Student: The target is an Acyl-CoA thioesterase-like N-terminal HotDog domain-containing protein from Alphaproteobacteria.

Target sequence: MSDDLLPTRGEQVQAFLGRTPFAQEIGMRCEVMGDEMTAIMPFQQKLIGNFTIQALHGGAIAAFLELTAMAQVYLVTEHLERPPRPINITIDYLRQGHAKDTFARATITKMGRRMCSVRAEAWQDERSKPVTSLLAHFKVSGD

Starting minibinder: MYRLVDITVNYEGDTYEFVIEAEKDDDGTKSYSLRLVKSTSDDNEEVIEAFKFLFKHLKEILLQ

Computed backbone of the complex, before any changes:
Amino acid sequence: MSDDLLPTRGEQVQAFLGRTPFAQEIGMRCEVMGDEMTAIMPFQQKLIGNFTIQALHGGAIAAFLELTAMAQVYLVTEHLERPPRPINITIDYLRQGHAKDTFARATITKMGRRMCSVRAEAWQDERSKPVTSLLAHFKVSGD
Amino acid sequence: MYRLVDITVNYEGDTYEFVIEAEKDDDGTKSYSLRLVKSTSDDNEEVIEAFKFLFKHLKEILLQ
């Protein structure tokens, strides 16, 4: 019997982001559709890291991507009570981020019993031309 | 002191390797630090400063 008082996993992901101070600081939002999600970091002037060229703060984009990857893993690992812990992260800066909204999606490339591999990309104009990419591995122990 | 998260950054042809480490003091207090372990660049200050932003985020996650 379905318990209408219990949150769906998508609602649990939204609640996690809603109580994460850093997600609030960068204005992160996400749209969850089943086991997929699209994240957005709306532009804010405080996200500019290089004011001379109006470039987004590289650390903000990196954190946005890490949160996106973490949330994606959390979305599909219903046995976990908490979002998974990252083990390692590789970040590639591919193109300059401009003063505009940034979007991201993550893809699980391997789901193991103890570890999950995730690739995420952030883009502003065209999804085929990401500004930054991330590869991460998360501990997903506890099956 | 032990490593919790390894972070590799590739930016404009250079590679920066950071770690987030944990240390437990004699009185049981835990502390976390971000450290640049290796870099192909001679000028690391800007990347280090940018990644303090990511460290702040991850530190909060690790404390939960």

All structures, and every verdict on whether binding improves, declines or holds, are computed rather than measured.

What happens with the binder substitutions D6N and E46Q?

Tutor: They are predicted to be harmless. Asn6 keeps the aspartate's backbone hydrogen bonds to target Ile87 and Ile89 and adds a bond to Asn88, without evident benefit. Binder Glu46 only grazes target Asn50, and Gln46 has no lasting contact. The starting design stays.

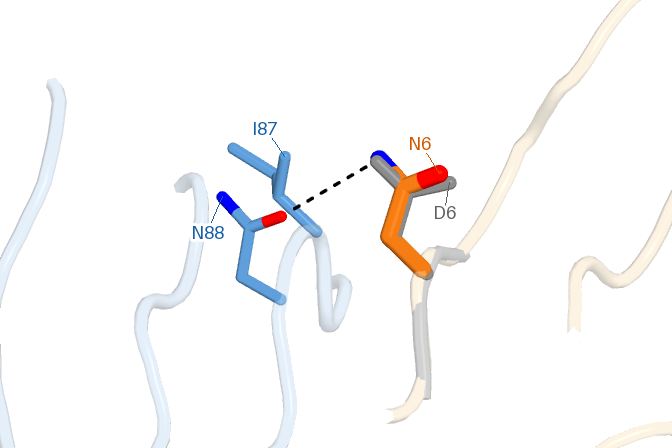
D6N beside target Ile87 and Asn88, with the old side chain gray, the new one orange and target residues blue. Throughout, dashed lines are the polar contacts of just the one model drawn; some don't hold up in repeat predictions, and the text doesn't count them.

Student: What about V5E with F53L?

Tutor: This mutant is a far poorer predicted binder. Val5 rests against target Ile89, whereas Glu5 brings a negative charge near target Glu66, probably causing repulsion. Leu53 also loses the phenylalanine's contacts with target Phe22, Ile26, His57, Gly59 and Ala60. Either substitution could be responsible.

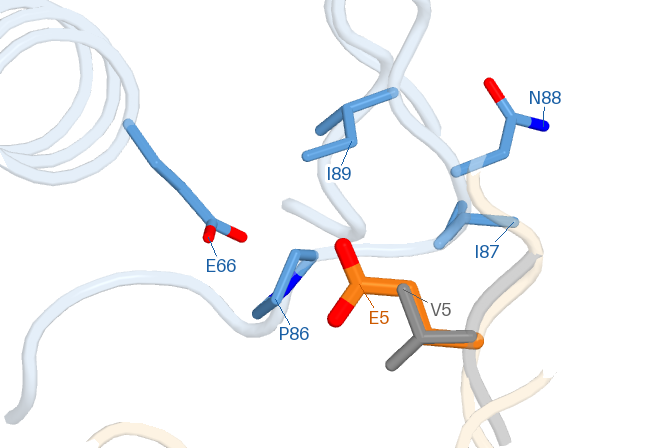
V5E among target Glu66, Pro86, Ile87, Asn88 and Ile89.

Student: And D6S with A50V?

Tutor: The modelled interaction gets weaker. Ser6 preserves the backbone pairing. Ala50, in the binder's helix, just brushes target His57 and Gly59, while Val50 presses against Gly58, Gly59 and Tyr93. Neighbouring binder Phe51 loses target Ala62 and Tyr93, so the branched valine may be crowding the helix away.

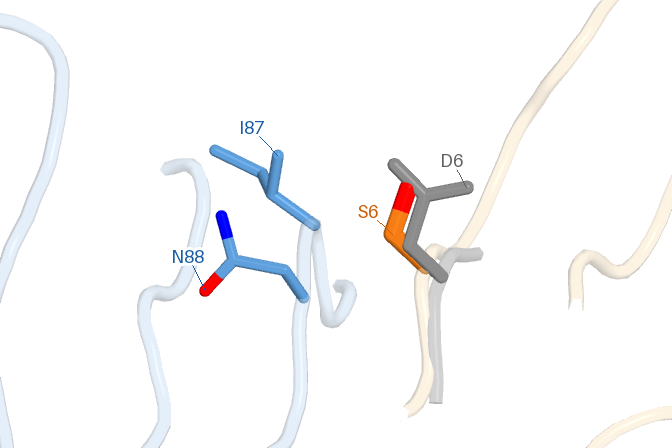
D6S next to target Ile87 and Asn88.

Student: What does L58A do?

Tutor: It is predicted to be harmful. Leu58 lies against target Glu66, which alanine no longer reaches, and binder Phe51 and Leu54 both lose target Ala62. New contacts form near the binder's C-terminus, but the leucine's bulk seems important for seating the helix.

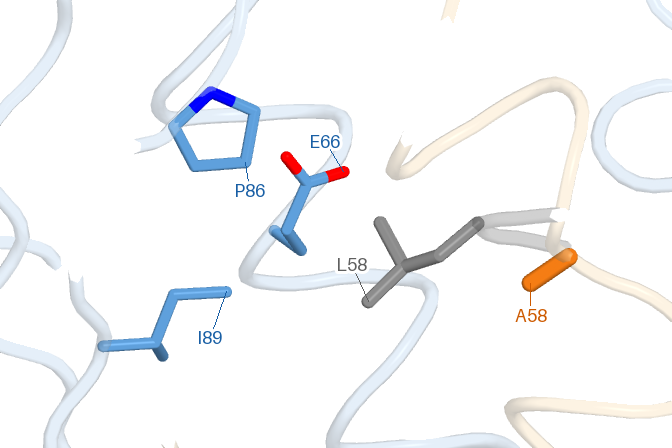
L58A with target Glu66, Pro86 and Ile89.

Student: How does I7F with E46D fare?

Tutor: It is a poorer predicted binder. On the binder's strand, Phe7 meets target Ile89 more fully than isoleucine does, while Asp46 gives up only a faint touch on target Asn50. These contacts don't explain the decline.

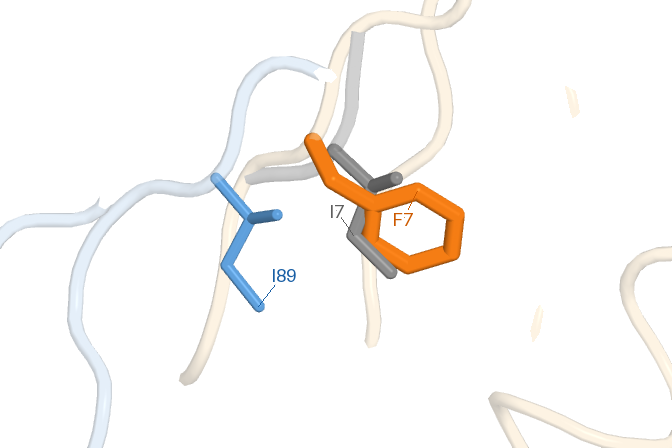
I7F beside target Ile89.

Student: What about A50S alone?

Tutor: The modelled interaction is about as strong as before. Ser50 hydrogen-bonds to the backbone of target Gly59, which alanine hardly reaches, while binder Phe53 loses target Ile26. A small polar residue apparently fits without offering an advantage, so the starting sequence remains the best design so far.

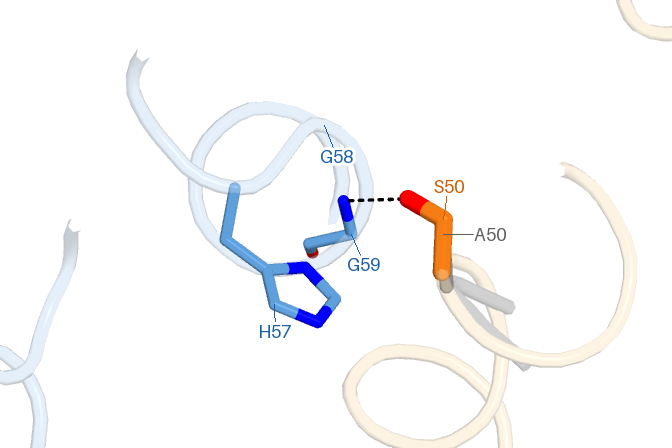
A50S near target His57, Gly58 and Gly59.

Student: And A50E together with L54Q?

Tutor: That pair is predicted to be very harmful. The mutant cannot be placed reliably on the target, so its contacts are unknown. Leu54 normally covers target Ala62 and Ala63, a nonpolar patch that may suit glutamine poorly, and Glu50 would bring bulk and charge close to target Gly59.

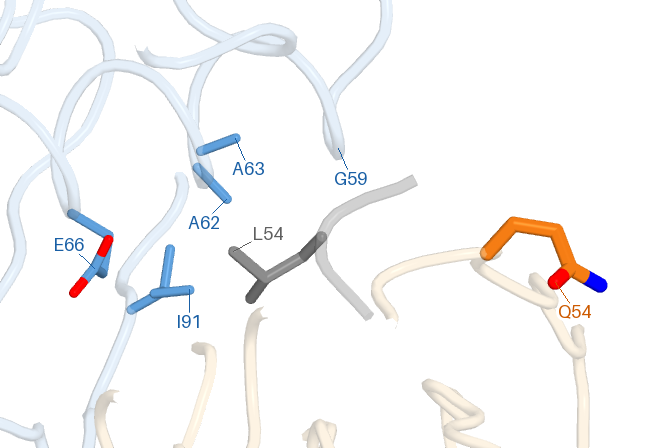
L54Q laid onto the earlier design's pose, with target Gly59, Ala62, Ala63, Glu66 and Ile91.

Student: What comes of E46M with F51Y?

Tutor: The mutant is a comparable predicted binder and is not kept. Tyr51 retains the phenylalanine's contacts with target Ala62, Ile91 and Tyr93 and adds a hydrogen bond to Tyr93, so this site seems to accept a polar group on a ring. Met46 finds no stable partner.

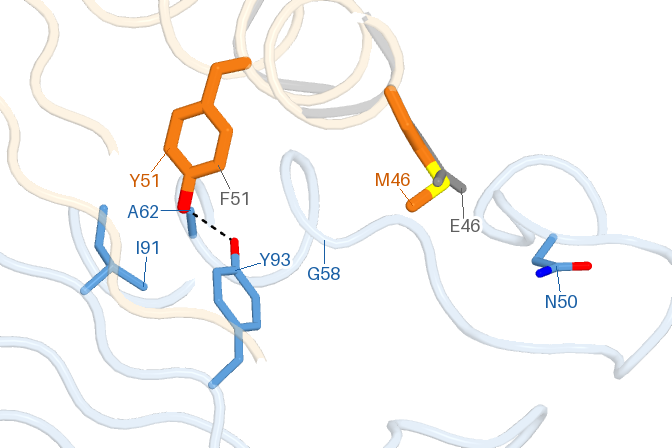
F51Y and E46M with target Asn50, Gly58, Ala62, Ile91 and Tyr93.

Student: What does D6Y do?

Tutor: It is predicted to be harmless, with no gain worth keeping. Tyr6 makes the same backbone bonds to target Ile87 and Ile89 as aspartate. Strands pair through their main chains, which probably explains why such different side chains serve equally well.

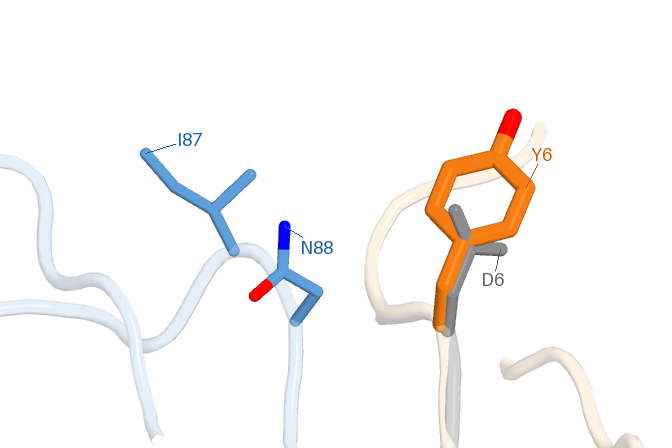
D6Y alongside target Ile87 and Asn88.

Student: And F51H?

Tutor: This mutant is a better predicted binder and becomes the best design so far. His51 gives up target Ala62 and Ile91 but stays against Tyr93 and hydrogen-bonds to it. Binder Val5 gains target Pro86, and binder Leu58 gains target Ile89. Tyr51 also bonds to Tyr93 without helping, so that bond alone is an unlikely explanation; perhaps the smaller ring lets the helix settle differently.

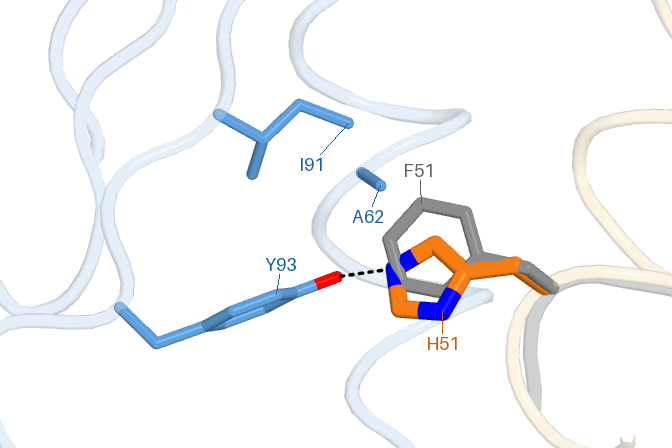
F51H with target Ala62, Ile91 and Tyr93.

Student: With His51 carried forward, what do T8R and I61L do?

Tutor: They leave the modelled interaction essentially unchanged, and neither is kept. Like threonine, Arg8 pairs with the backbone of target Ile89 and Ile91 and lies against Thr90. Leu61 keeps the isoleucine's contact with target Met70 and also reaches Phe16, a conservative exchange on a hydrophobic surface.

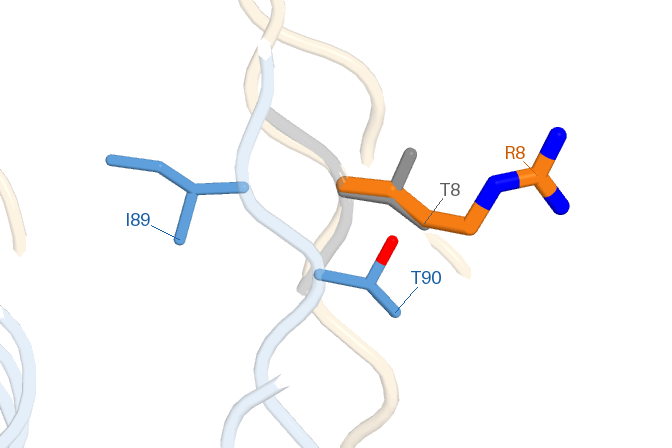
T8R beside target Ile89 and Thr90.

Student: What if I61L comes with L58Y instead?

Tutor: The modelled interaction gets much weaker. Leu58 touches target Glu66 and Ile89, but Tyr58 keeps only Glu66, and Leu61 now scarcely reaches target Met70. Since I61L is tolerated alongside T8R, tyrosine is the likelier cause, perhaps being too large for this space.

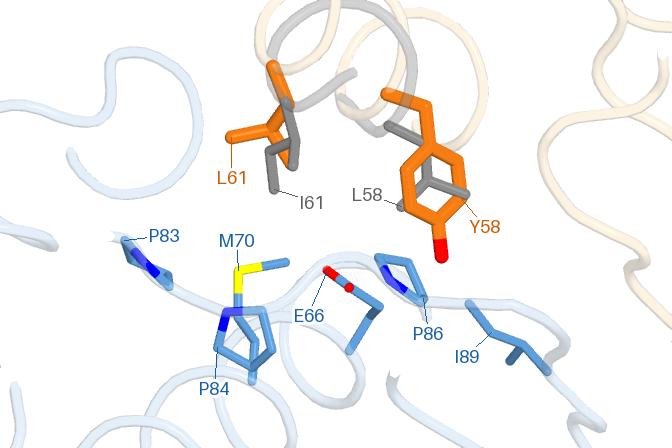
L58Y and I61L among target Glu66, Met70, Pro83, Pro84, Pro86 and Ile89.

Student: How does A50E do by itself?

Tutor: It is predicted to be severely harmful, and no dependable bound arrangement emerges. Alanine sits close to target His57 and Gly59, where there is probably little room for a long, charged side chain. This substitution could therefore account for the earlier A50E and L54Q result, leaving the effect of Gln54 unresolved.

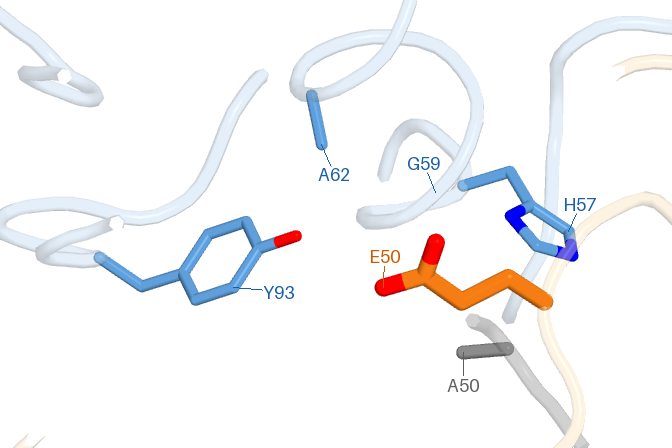
A50E laid onto the earlier design's pose, near target His57, Gly59, Ala62 and Tyr93.

Student: What about V5L with K56F?

Tutor: That gives a poorer predicted binder. Leu5 adds target Ile87 and Asn88 to the valine's contacts with Pro86 and Ile89, and Phe56 leans on target Phe22 as lysine does. The contacts offer no clear cause, and touching more of the target evidently need not help.

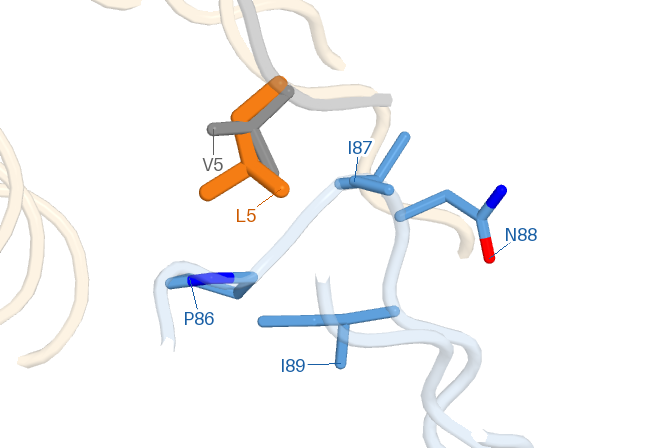
V5L against target Pro86, Ile87, Asn88 and Ile89.

Student: And N10K with L54T?

Tutor: The modelled interaction becomes far weaker, with the binder's position too uncertain to read contacts. Asn10 pairs with the backbone of target Ile91 and Tyr93 and hydrogen-bonds to Asp92. Lysine might lose that geometry despite its complementary charge, or the short, polar Thr54 might cover target Ala62 and Ala63 less well than leucine. The effects cannot be separated.

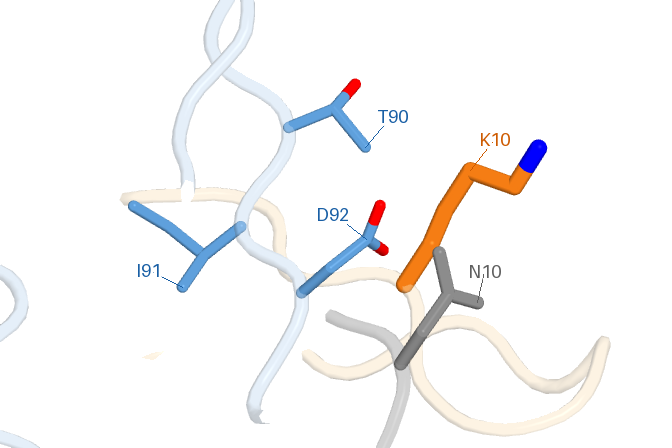
N10K with target Thr90, Ile91 and Asp92.

Student: What happens with F53L and H57S?

Tutor: Together they are predicted to be helpful, and both join His51 in the best design so far. Leu53 keeps target Phe22, Gly59 and Ala60, losing Ile26 and Ala63 but gaining the target's His57. Binder Ser57 stays against target Phe22 while dropping the histidine's contacts with Glu66 and Leu67. Nearby, binder Lys56 forms a salt bridge with target Glu25, and binder Glu60 meets target Pro21 and hydrogen-bonds to the backbone of Phe22.

The smaller side chains may let the helix approach this patch more closely, though neither can take sole credit. Leucine's fit here also casts suspicion on V5E in the earlier pairing with F53L.

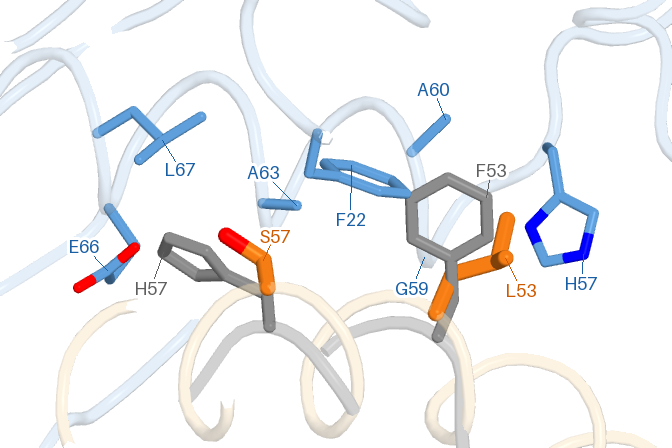
F53L and H57S among target Phe22, His57, Gly59, Ala60, Ala63, Glu66 and Leu67.

Student: And L54I with Q64Y?

Tutor: This mutant is a much poorer predicted binder, with no trustworthy placement on the target. Leu54 sits against target Ala62, Ala63 and Glu66, where isoleucine's branching near the backbone may fit badly. Gln64 hydrogen-bonds to target Arg19 and Thr20, which tyrosine may be unable to do. Either could matter.

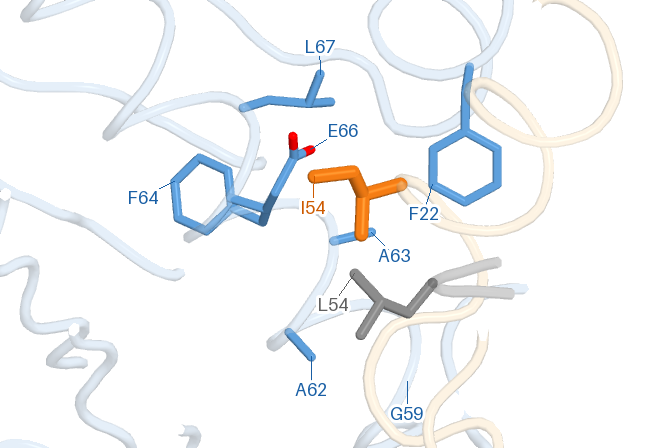
L54I laid onto the earlier design's pose, with target Phe22, Gly59, Ala62, Ala63, Phe64, Glu66 and Leu67.

Student: Which design is best overall?

Tutor: The one carrying F51H, F53L and H57S. It is a better predicted binder than the start, and its interface is modelled with confidence.

Final sequence: MYRLVDITVNYEGDTYEFVIEAEKDDDGTKSYSLRLVKSTSDDNEEVIEAHKLLFKSLKEILLQ

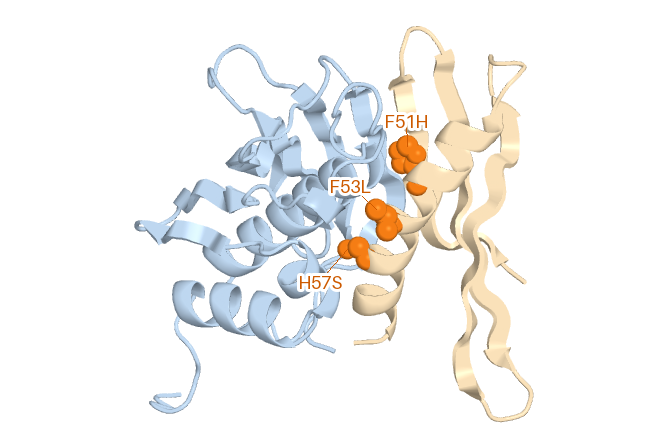
The whole final complex, with the target pale blue, the binder pale orange and the side chains from F51H, F53L and H57S as orange spheres.

Student: So what does this target want from a binder?

Tutor: The predictions favor a paired strand and a closely fitting helix. Binder positions 6, 8 and 10 make backbone bonds along target Ile87 to Tyr93. Positions 6 and 8 tolerate quite different side chains, while Asn10 is safest kept for its bond to target Asp92. Binder Val9 and Tyr11 rest against target Tyr93, and binder Val5 against target Pro86.

On the binder's helix, they favor a small residue at 50, histidine at 51 beside target Tyr93, and Leu53 together with Ser57 against target Phe22. Leucine suits 58 and appears to suit 54, although 54 only ever changes alongside another position. Position 61 accepts isoleucine or leucine near target Met70. Binder Lys56, Glu60 and Gln64 supply polar links to the target stretch from Arg19 to Glu25.

The predictions argue against glutamate at binder position 50 and alanine at 58. Less certainly, because the evidence comes from paired substitutions, they discourage a negative charge at 5 near target Glu66, phenylalanine at 7, valine at 50, tyrosine at 58, and polar or beta-branched residues at 54.